The target is a fertility inhibition FinO-like protein from Cyanobacteriota, or possibly one domain of it: MPTPGKLELTIKINEFPANVQTVENGWKQFDIDIGEQIVSVTLKPKVFKKLEQAQENYPMWVAAIAGQMGEKTEKGFVLKEPNVQTFEKKPKEPKEGAAPITSAAS

The starting binder is a nanobody of 117 residues: QLQLVESGGGLVQAGGSMRLSCAASGSISNDRMGWHRQAPGKQRELVAAINRKSTADDDSVKGRFTISRDNTKNTVYLQMNSLKVEDTAVYYCARYQFRGGTAQTYWGQGTQVTVSS

Here is the predicted structure of the unmutated complex.
């Protein structure tokens, strides 16, 4: 009898998901290509909102989508109990505006 | 509908520099814009982005690539310095629209960058 274990994993993305579908109860479903497999993710609207907020507010961001390995699918698996944490990629120093408007004394 | 056209790609030696341009058919003031790249057999990756306030670049190009914008020309640029063979890819300009819970990305057709050793 194998020892019981729990497989948890984290998928990182830095782009807003393509082809998001709204499914039962307003949940948002999308796929993530992790190379040789496609991971199906279904998020509660409140959790999906974190991705929307990152997309709206930051020039660059990373989302960590954490969950458990769930049911096998034809192309990969379902991510069970997914949750999302977003991180702003720290911005570079802003470019200064136009040349200063000074009484250019020197 | 806004159109994006990339230019400036080509062949460059490793260690060299190149500037890509992305001309938009309409105003891009205050838009979030980005540059992505895709090498053969690899997933497309975001390498630099700009919004109204700031810019950022991906760790894979850390400090070597700089995104900028000229709103009077409706053009976004990618300055690529210290180029490496692994930077060889098709580079795509993107404009991100996000409004009322709807996200839309507009893509250019891409420009090839080839870095030779």
């Amino acid at each position: 009898m194998p020892t019981p274990g729990k497989l948890e994993l984290t998928i990182k993305i830095n782009e807003f998901p393509a082809n998001v579908q709204t499914v039962e109860n307003g949940w948002k479903q999308f796929d993530i290509d992790i190379g040789e497999q496609i991971v199906s993710v279904t998020l509660k609207p409140k959790v999906f909102k974190k991705l929307e907020q990152a997309q709206e507010n930051y020039p660059m961001w990373v989302a960590a989508i954490a969950g458990q390995m769930g049911e096998k699918t034809e192309k990969g698996f379902v991510l069970k109990e997914p949750n999302v944490q977003t991180f702003e990629k720290k911005p570079k120093e802003p470019k200064e505006g136009a040349a200063p408007i000074t009484s250019a004394a020197s | 509908q806004l159109q994006l056209v990339e230019s400036g790609g080509g062949l460059v030696q490793a260690g060299g520099s190149m500037r890509l341009s992305c001309a938009a058919s309409g105003s891009i003031s205050n838009d979030r814009m980005g540059w992505h790249r895709q090498a053969p057999g690899k997933q497309r990756e975001l390498v630099a982005a700009i919004n109204r306030k700031s810019t950022a670049d991906d760790d894979s190009v850390k400090g070597r690539f700089t995104i900028s914008r000229d709103n009077t020309k409706n053009t976004v640029y990618l300055q690529m310095n210290s180029l490496k063979v692994e930077d060889t890819a098709v580079y795509y300009c993107a404009r991100y629209q996000f409004r009322g819970g709807t996200a839309q990305t507009y893509w250019g057709q891409g420009t090839q960058v080839t870095v030779s050793s």

Residues are numbered sequentially along each chain, not by an antibody scheme. The structures and effects described here are all computational: a prediction, not an assay, decides each outcome.

The site on the target includes a polar helical stretch carrying Glu52, Gln55, Glu56 and Asn57, and loops that present the nonpolar side chains of Phe16, Pro59 and Met60, along with Lys89 and Pro91. In the starting complex, the binder's CDR2 lies against target Pro59 and Met60, its CDR1 sends Arg32 toward target Gln55 and Pro59, and its CDR3 covers target Phe16 and part of the helix. The framework adds polar contacts with target Glu15, Asp33, Lys89 and Lys92. Each candidate is made from the best design so far, called the incumbent, and is compared with it.

The first candidate carries A56W in CDR2. The predicted outcome is a large loss of affinity. Binder Ala56 rests its methyl group against target Met60, whereas the tryptophan variant cannot be placed reliably on the target, so its contacts are unknown. A likely explanation is that an indole ring does not fit where an alanine already makes contact.

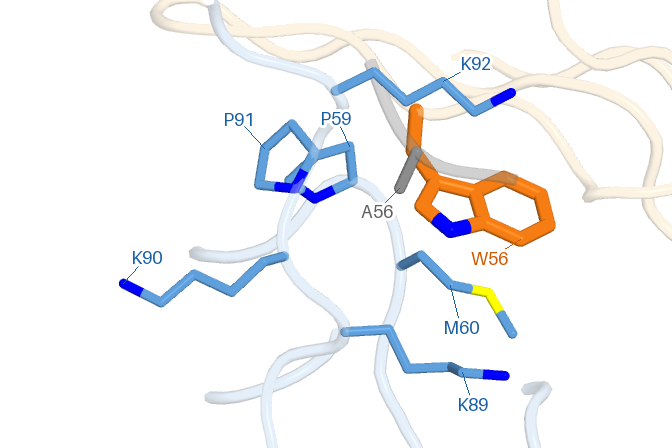
A56W is shown with the old side chain in gray, the new one in orange and target residues, including Pro59, Met60 and Pro91, in blue. In every panel, a dashed line is a polar contact in that particular model; only those that persist from model to model count as bonds in the text.

For the mutation D58W, also in CDR2, the computed call is binding much weakened relative to the incumbent. Binder Asp58 only grazes target Asn14, Met60 and Lys89, and no dependable complex emerges with tryptophan. The mutation adds bulk and removes a negative charge near a target lysine, and either could be responsible.

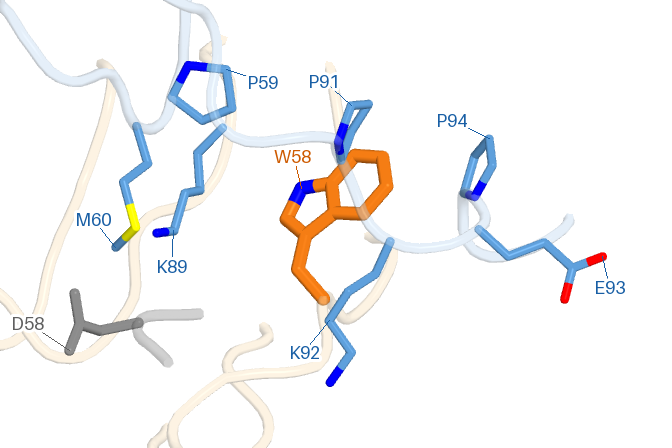
D58W is laid onto the incumbent's pose near target Pro59, Met60, Lys89 and Pro91.

The modelled outcome of R32E in CDR1, together with G101D in CDR3, is a large loss of engagement with the target. Binder Arg32 hydrogen-bonds to target Gln55 and the backbone of Pro59, and also lies against that proline, while binder Gly101 sits at the edge of target Glu52. The variant's placement is uncertain. Glutamate cannot donate hydrogen bonds as arginine does, and the new aspartate may be repelled by Glu52, but this candidate does not separate the two effects.

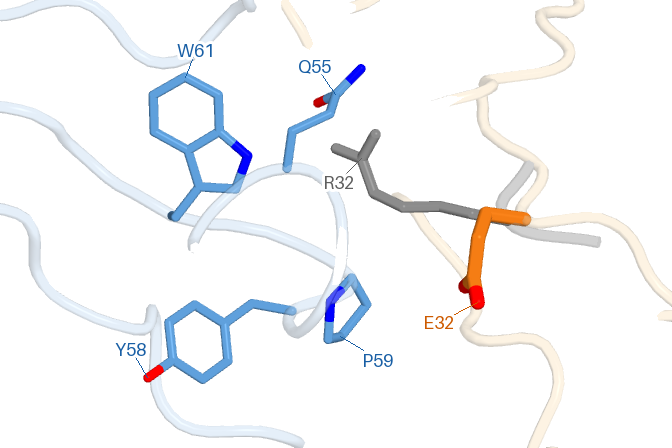
R32E is laid onto the incumbent's pose beside target Gln55, Tyr58, Pro59 and Trp61.

Predicted binding strength for the K53F variant seems about level with the incumbent. Binder Lys53, in CDR2, has no steady partner on the target, and phenylalanine merely brushes target Lys95. A hydrophobic ring presumably offers little when there is no surface to bury it against. The mutation is not kept.

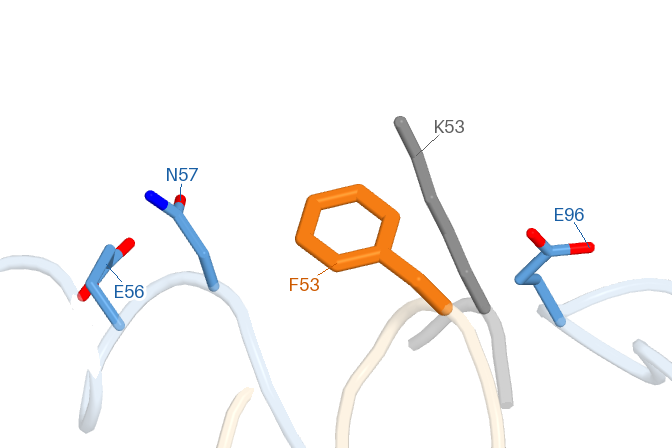
K53F is shown with target Glu56, Asn57 and Glu96.

Expected affinity after S54V stands far below that of the incumbent. Binder Ser54, in CDR2, makes only glancing contact with target Pro59, Pro91 and Lys92, and the valine variant has no well-defined binding mode. Such light contacts do not explain so large a loss, although a branched side chain might disturb the loop's shape.

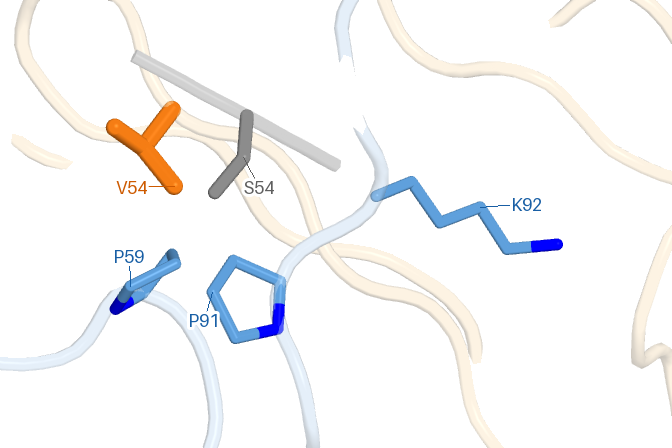
S54V is shown with target Pro59, Pro91 and Lys92.

The next candidate, S54W, puts an aromatic ring at the same position. The predicted outcome is a large loss of affinity. Serine's light touch on the target loops gives way to a complex too uncertain to interpret. Valine and tryptophan are both larger than serine and both lack its hydroxyl, so either crowding or the missing hydroxyl could account for these results.

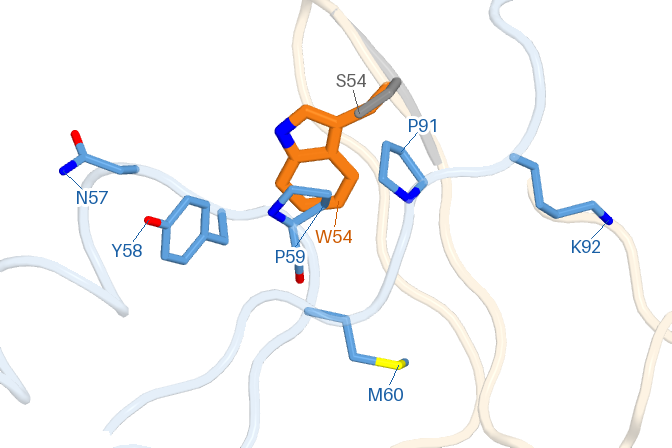
S54W is laid onto the incumbent's pose near target Asn57, Tyr58, Pro59 and Pro91.

For the mutation R32Q, the computed call is weakened binding relative to the incumbent. Glutamine can still donate hydrogen bonds, but it is neutral and shorter than arginine, and it may fail to preserve the links to target Gln55 and the Pro59 backbone. No trustworthy structure is available to confirm this.

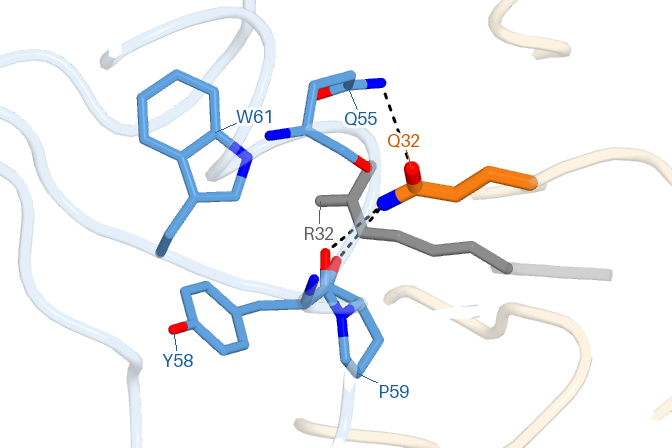
R32Q is shown with target Gln55, Tyr58, Pro59 and Trp61.

The modelled outcome of R32L for engagement of the target is a large loss. Leucine could in principle lie against target Pro59, but its side chain forms no hydrogen bonds, and the variant finds no settled position. Set beside the smaller loss with glutamine, this suggests that binder position 32 needs a hydrogen-bond donor, preferably a long, positively charged one.

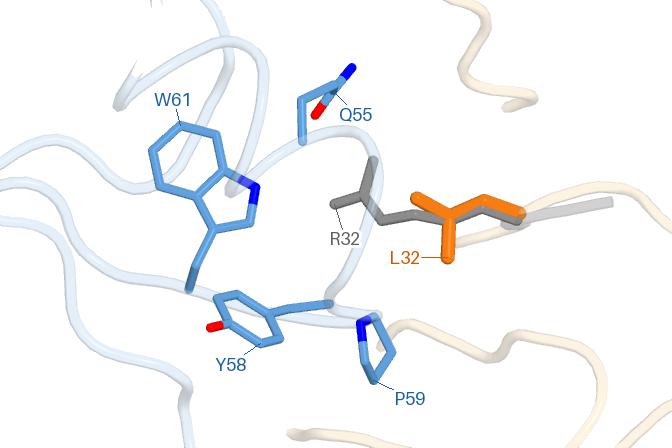
R32L is laid onto the incumbent's pose beside target Gln55, Tyr58, Pro59 and Trp61.

Predicted binding strength for the S54G variant seems far lower than for the incumbent. Glycine removes the side chain that skims target Pro59, Pro91 and Lys92, and the complex is again poorly defined. Crowding cannot be the common cause at binder position 54, since a smaller residue fares as badly as the larger ones. Serine's hydroxyl, or the loop conformation that serine supports, is a better fit to all three results.

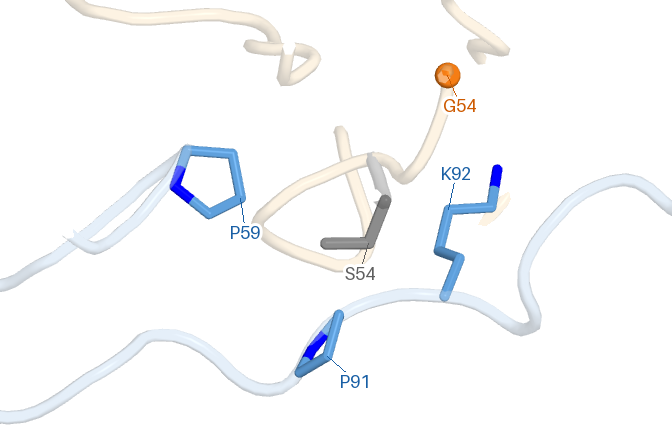
S54G is laid onto the incumbent's pose near target Pro59, Pro91 and Lys92.

Expected affinity after the CDR2 pair I50L and D58Y stands far below that of the incumbent. Binder Ile50 has marginal contact with target Pro59, as binder Asp58 has with target Asn14, Met60 and Lys89. The contacts of their replacements cannot be assigned. The result resembles D58W, another exchange of the carboxylate for an aromatic ring, but the altered branching at position 50 may also contribute.

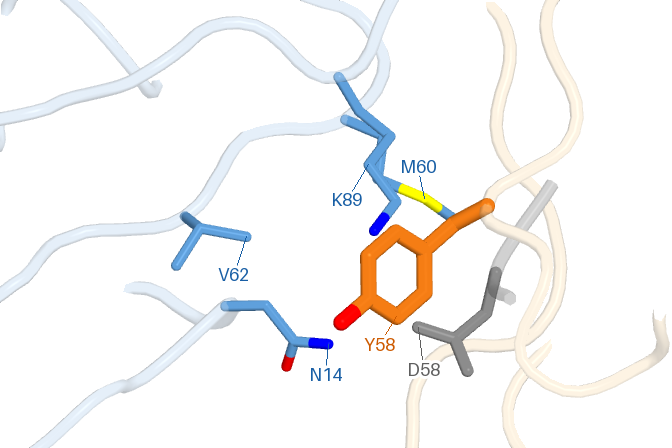
D58Y is laid onto the incumbent's pose near target Asn14, Met60, Val62 and Lys89.

The next candidate carries A103L in CDR3. The predicted outcome is essentially no change in affinity. Binder Ala103 rests on target Phe16, and leucine keeps that contact while extending to target Gln55. There is evidently room for a larger aliphatic group, but the added contact brings no clear benefit here, and alanine stays.

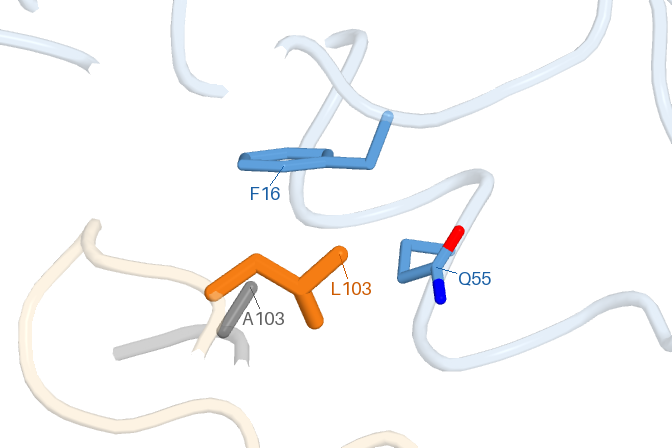
A103L is shown with target Phe16 and Gln55.

For A49R in CDR2 combined with Y96F in CDR3, the computed call is binding much weakened relative to the incumbent. Binder Ala49 sits against target Pro59, and binder Tyr96 just reaches target Gln55. The variant yields no reliable arrangement. A long, charged arginine seems ill suited to a close nonpolar contact with proline, although the loss of the tyrosine hydroxyl cannot be excluded as a cause.

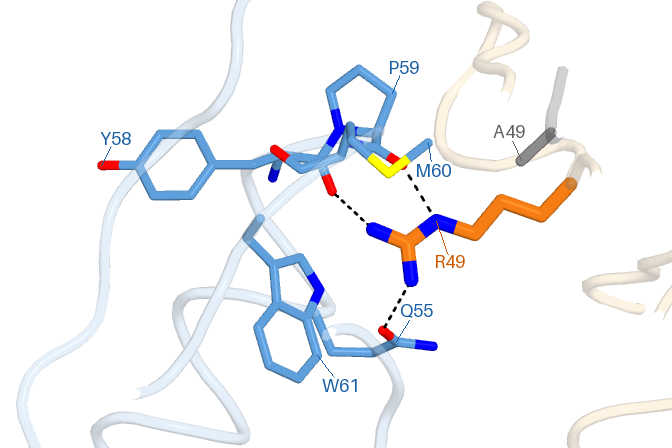
A49R is shown with target Gln55, Tyr58, Pro59, Met60 and Trp61.

The modelled outcome of F98I for engagement of the target is no appreciable change. Binder Phe98, in CDR3, lies across target Phe16, Glu52 and Gln55, whereas isoleucine retains only Phe16. The aromatic ring therefore appears dispensable, perhaps because the nonpolar contact with Phe16 provides much of this position's value. The incumbent is retained.

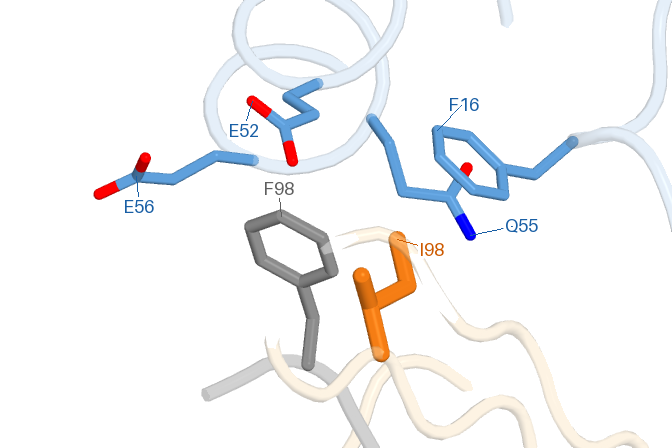
F98I is shown with target Phe16, Glu52, Gln55 and Glu56.

Predicted binding strength for the variant with A56S and F98Y seems lower than for the incumbent. Each mutation adds a hydroxyl to a nonpolar side chain, the first facing target Met60 and the second facing target Phe16 and the helix. Burying a hydroxyl without a partner is generally costly, but the new contacts are uncertain, and neither mutation can be singled out.

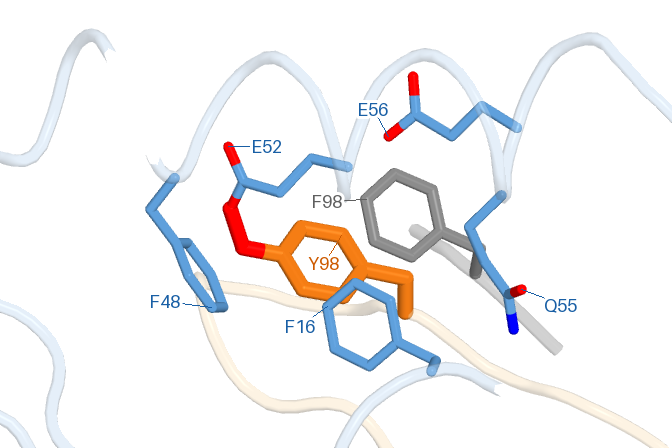
F98Y is shown with target Phe16, Phe48, Glu52, Gln55 and Glu56.

Expected affinity after A103G stands about level with that of the incumbent. Without the alanine methyl that rests on target Phe16, the binder residue only skims Phe16 and Pro17. Glycine, alanine and leucine thus perform similarly in this background. The starting design remains the incumbent.

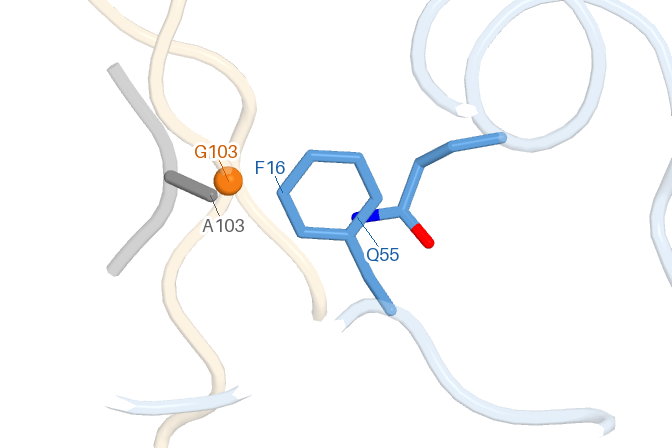
A103G is shown with target Phe16 and Gln55.

The next candidate carries F98L. The predicted outcome is a gain of affinity. Leucine preserves phenylalanine's contacts with target Phe16, Glu52 and Gln55 and adds target Glu56. Isoleucine has the same atoms but engages only Phe16, so shape is the likely difference: branching one carbon farther from the backbone may let leucine settle along the helix. The F98L variant becomes the incumbent.

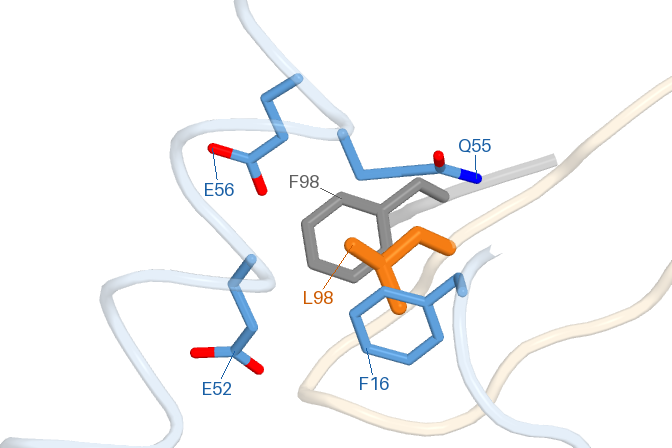
F98L is shown with target Phe16, Glu52, Gln55 and Glu56.

For N51V in CDR2 combined with A103L in CDR3, the computed call is binding much improved relative to the incumbent. Binder Asn51 lies against target Pro59, and valine covers both Pro59 and Tyr58, plausibly a better match for these rings than a polar amide. Binder Leu103 again contacts target Gln55 as well as Phe16.

The binder also shifts on the target. Its Arg52 gains a hydrogen bond to target Asn57, its Ser54 closes onto target Pro59, and its Arg32 moves its packing from target Pro59 to Gln55. In the framework, His36 loses its packing against target Glu15, and Arg44 loses its salt bridge to the same residue. A103L alone is neutral in the starting design, but N51V is not tested alone and binder Leu98 is now present, so the gain belongs to the pair. Both mutations are carried forward.

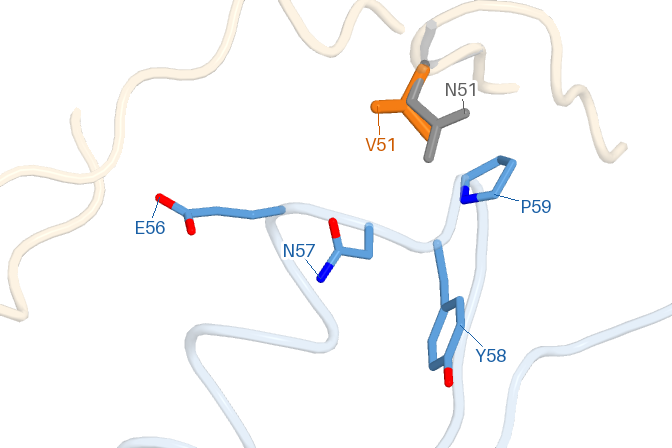
N51V is shown beside target Glu56, Asn57, Tyr58 and Pro59, with the old binder laid onto the new pose.

The modelled outcome of T55A for engagement of the target is no appreciable change. Binder Thr55, in CDR2, has only slight contact with target Pro59 in the incumbent, and alanine lightly meets Pro59 and Pro91. Elsewhere, binder Arg32 gains a hydrogen bond to the target Gln55 backbone and regains its packing against Pro59, while binder Ala56 reaches target Pro91. These extra contacts bring no net advantage, and threonine stays.

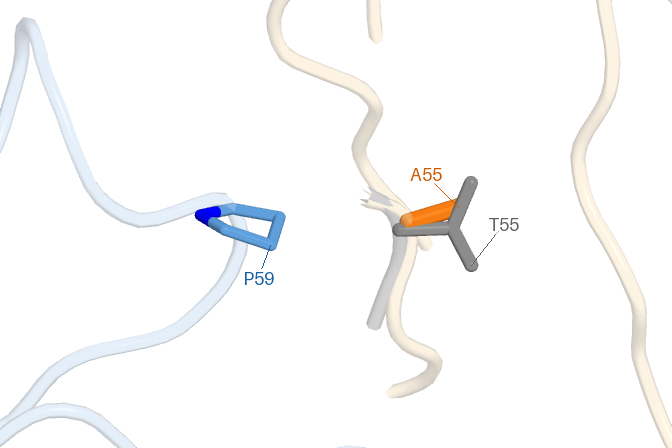
T55A is shown beside target Pro59, with the old binder laid onto the new pose.

Predicted binding strength for the R32K variant seems higher than for the incumbent. Binder Arg32 lies against target Gln55 and hydrogen-bonds to the backbone of target Tyr58 and Pro59. Lysine keeps those bonds, also bonds to the Gln55 backbone, and rests against Pro59. Unlike glutamate, glutamine or leucine, it remains a long, positively charged donor, and its compact ammonium group may fit among the backbone carbonyls better than the broad, flat tip of arginine. R32K is kept.

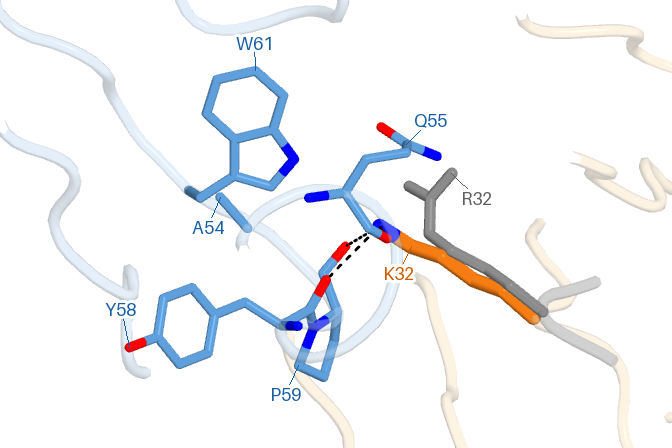
R32K is shown with target Ala54, Gln55, Tyr58, Pro59 and Trp61.

The best design overall carries R32K, N51V, F98L and A103L, has a confidently modelled interface, and is predicted to bind far better than the start: QLQLVESGGGLVQAGGSMRLSCAASGSISNDKMGWHRQAPGKQRELVAAIVRKSTADDDSVKGRFTISRDNTKNTVYLQMNSLKVEDTAVYYCARYQLRGGTLQTYWGQGTQVTVSS

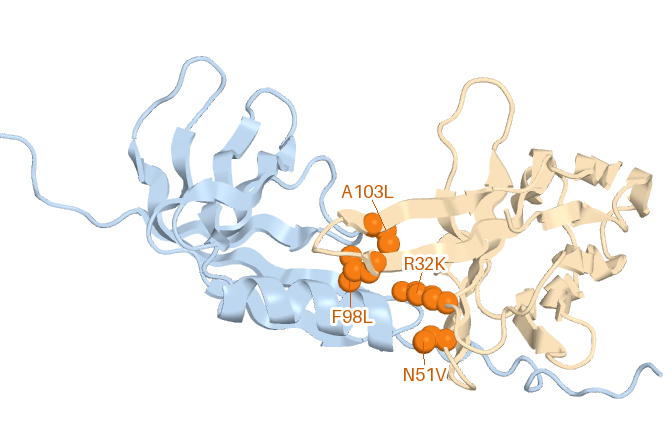
The whole final complex is shown with the target in pale blue, the binder in pale orange and the side chains that differ from the start as orange spheres.

The predictions favor a binder that surrounds target Pro59 and offers a positively charged donor to the backbone of target Gln55, Tyr58 and Pro59. Of the residues tried at binder position 32, lysine does this best. In CDR2 they favor compact side chains, with binder Ala49, Val51, Ser54 and Ala56 gathered around the proline. Binder Leu46, Ala56 and Asp58 cover target Met60, and Asp58 also forms a salt bridge with target Lys89. In CDR3 they favor leucine at position 98, spanning target Phe16 and the helix, while the backbone of binder Gly101 hydrogen-bonds to target Glu52. Binder position 103 is more tolerant, and its leucine is favored only as part of the pair with Val51.

The predictions argue against neutral residues at binder position 32, against replacing Ser54, and against tryptophan at 56 or 58. Acidic residues at 32 and 101, arginine at 49, tyrosine at 58 and added hydroxyls at 56 and 98 also look unfavorable, though less certainly, because each is seen only alongside another mutation.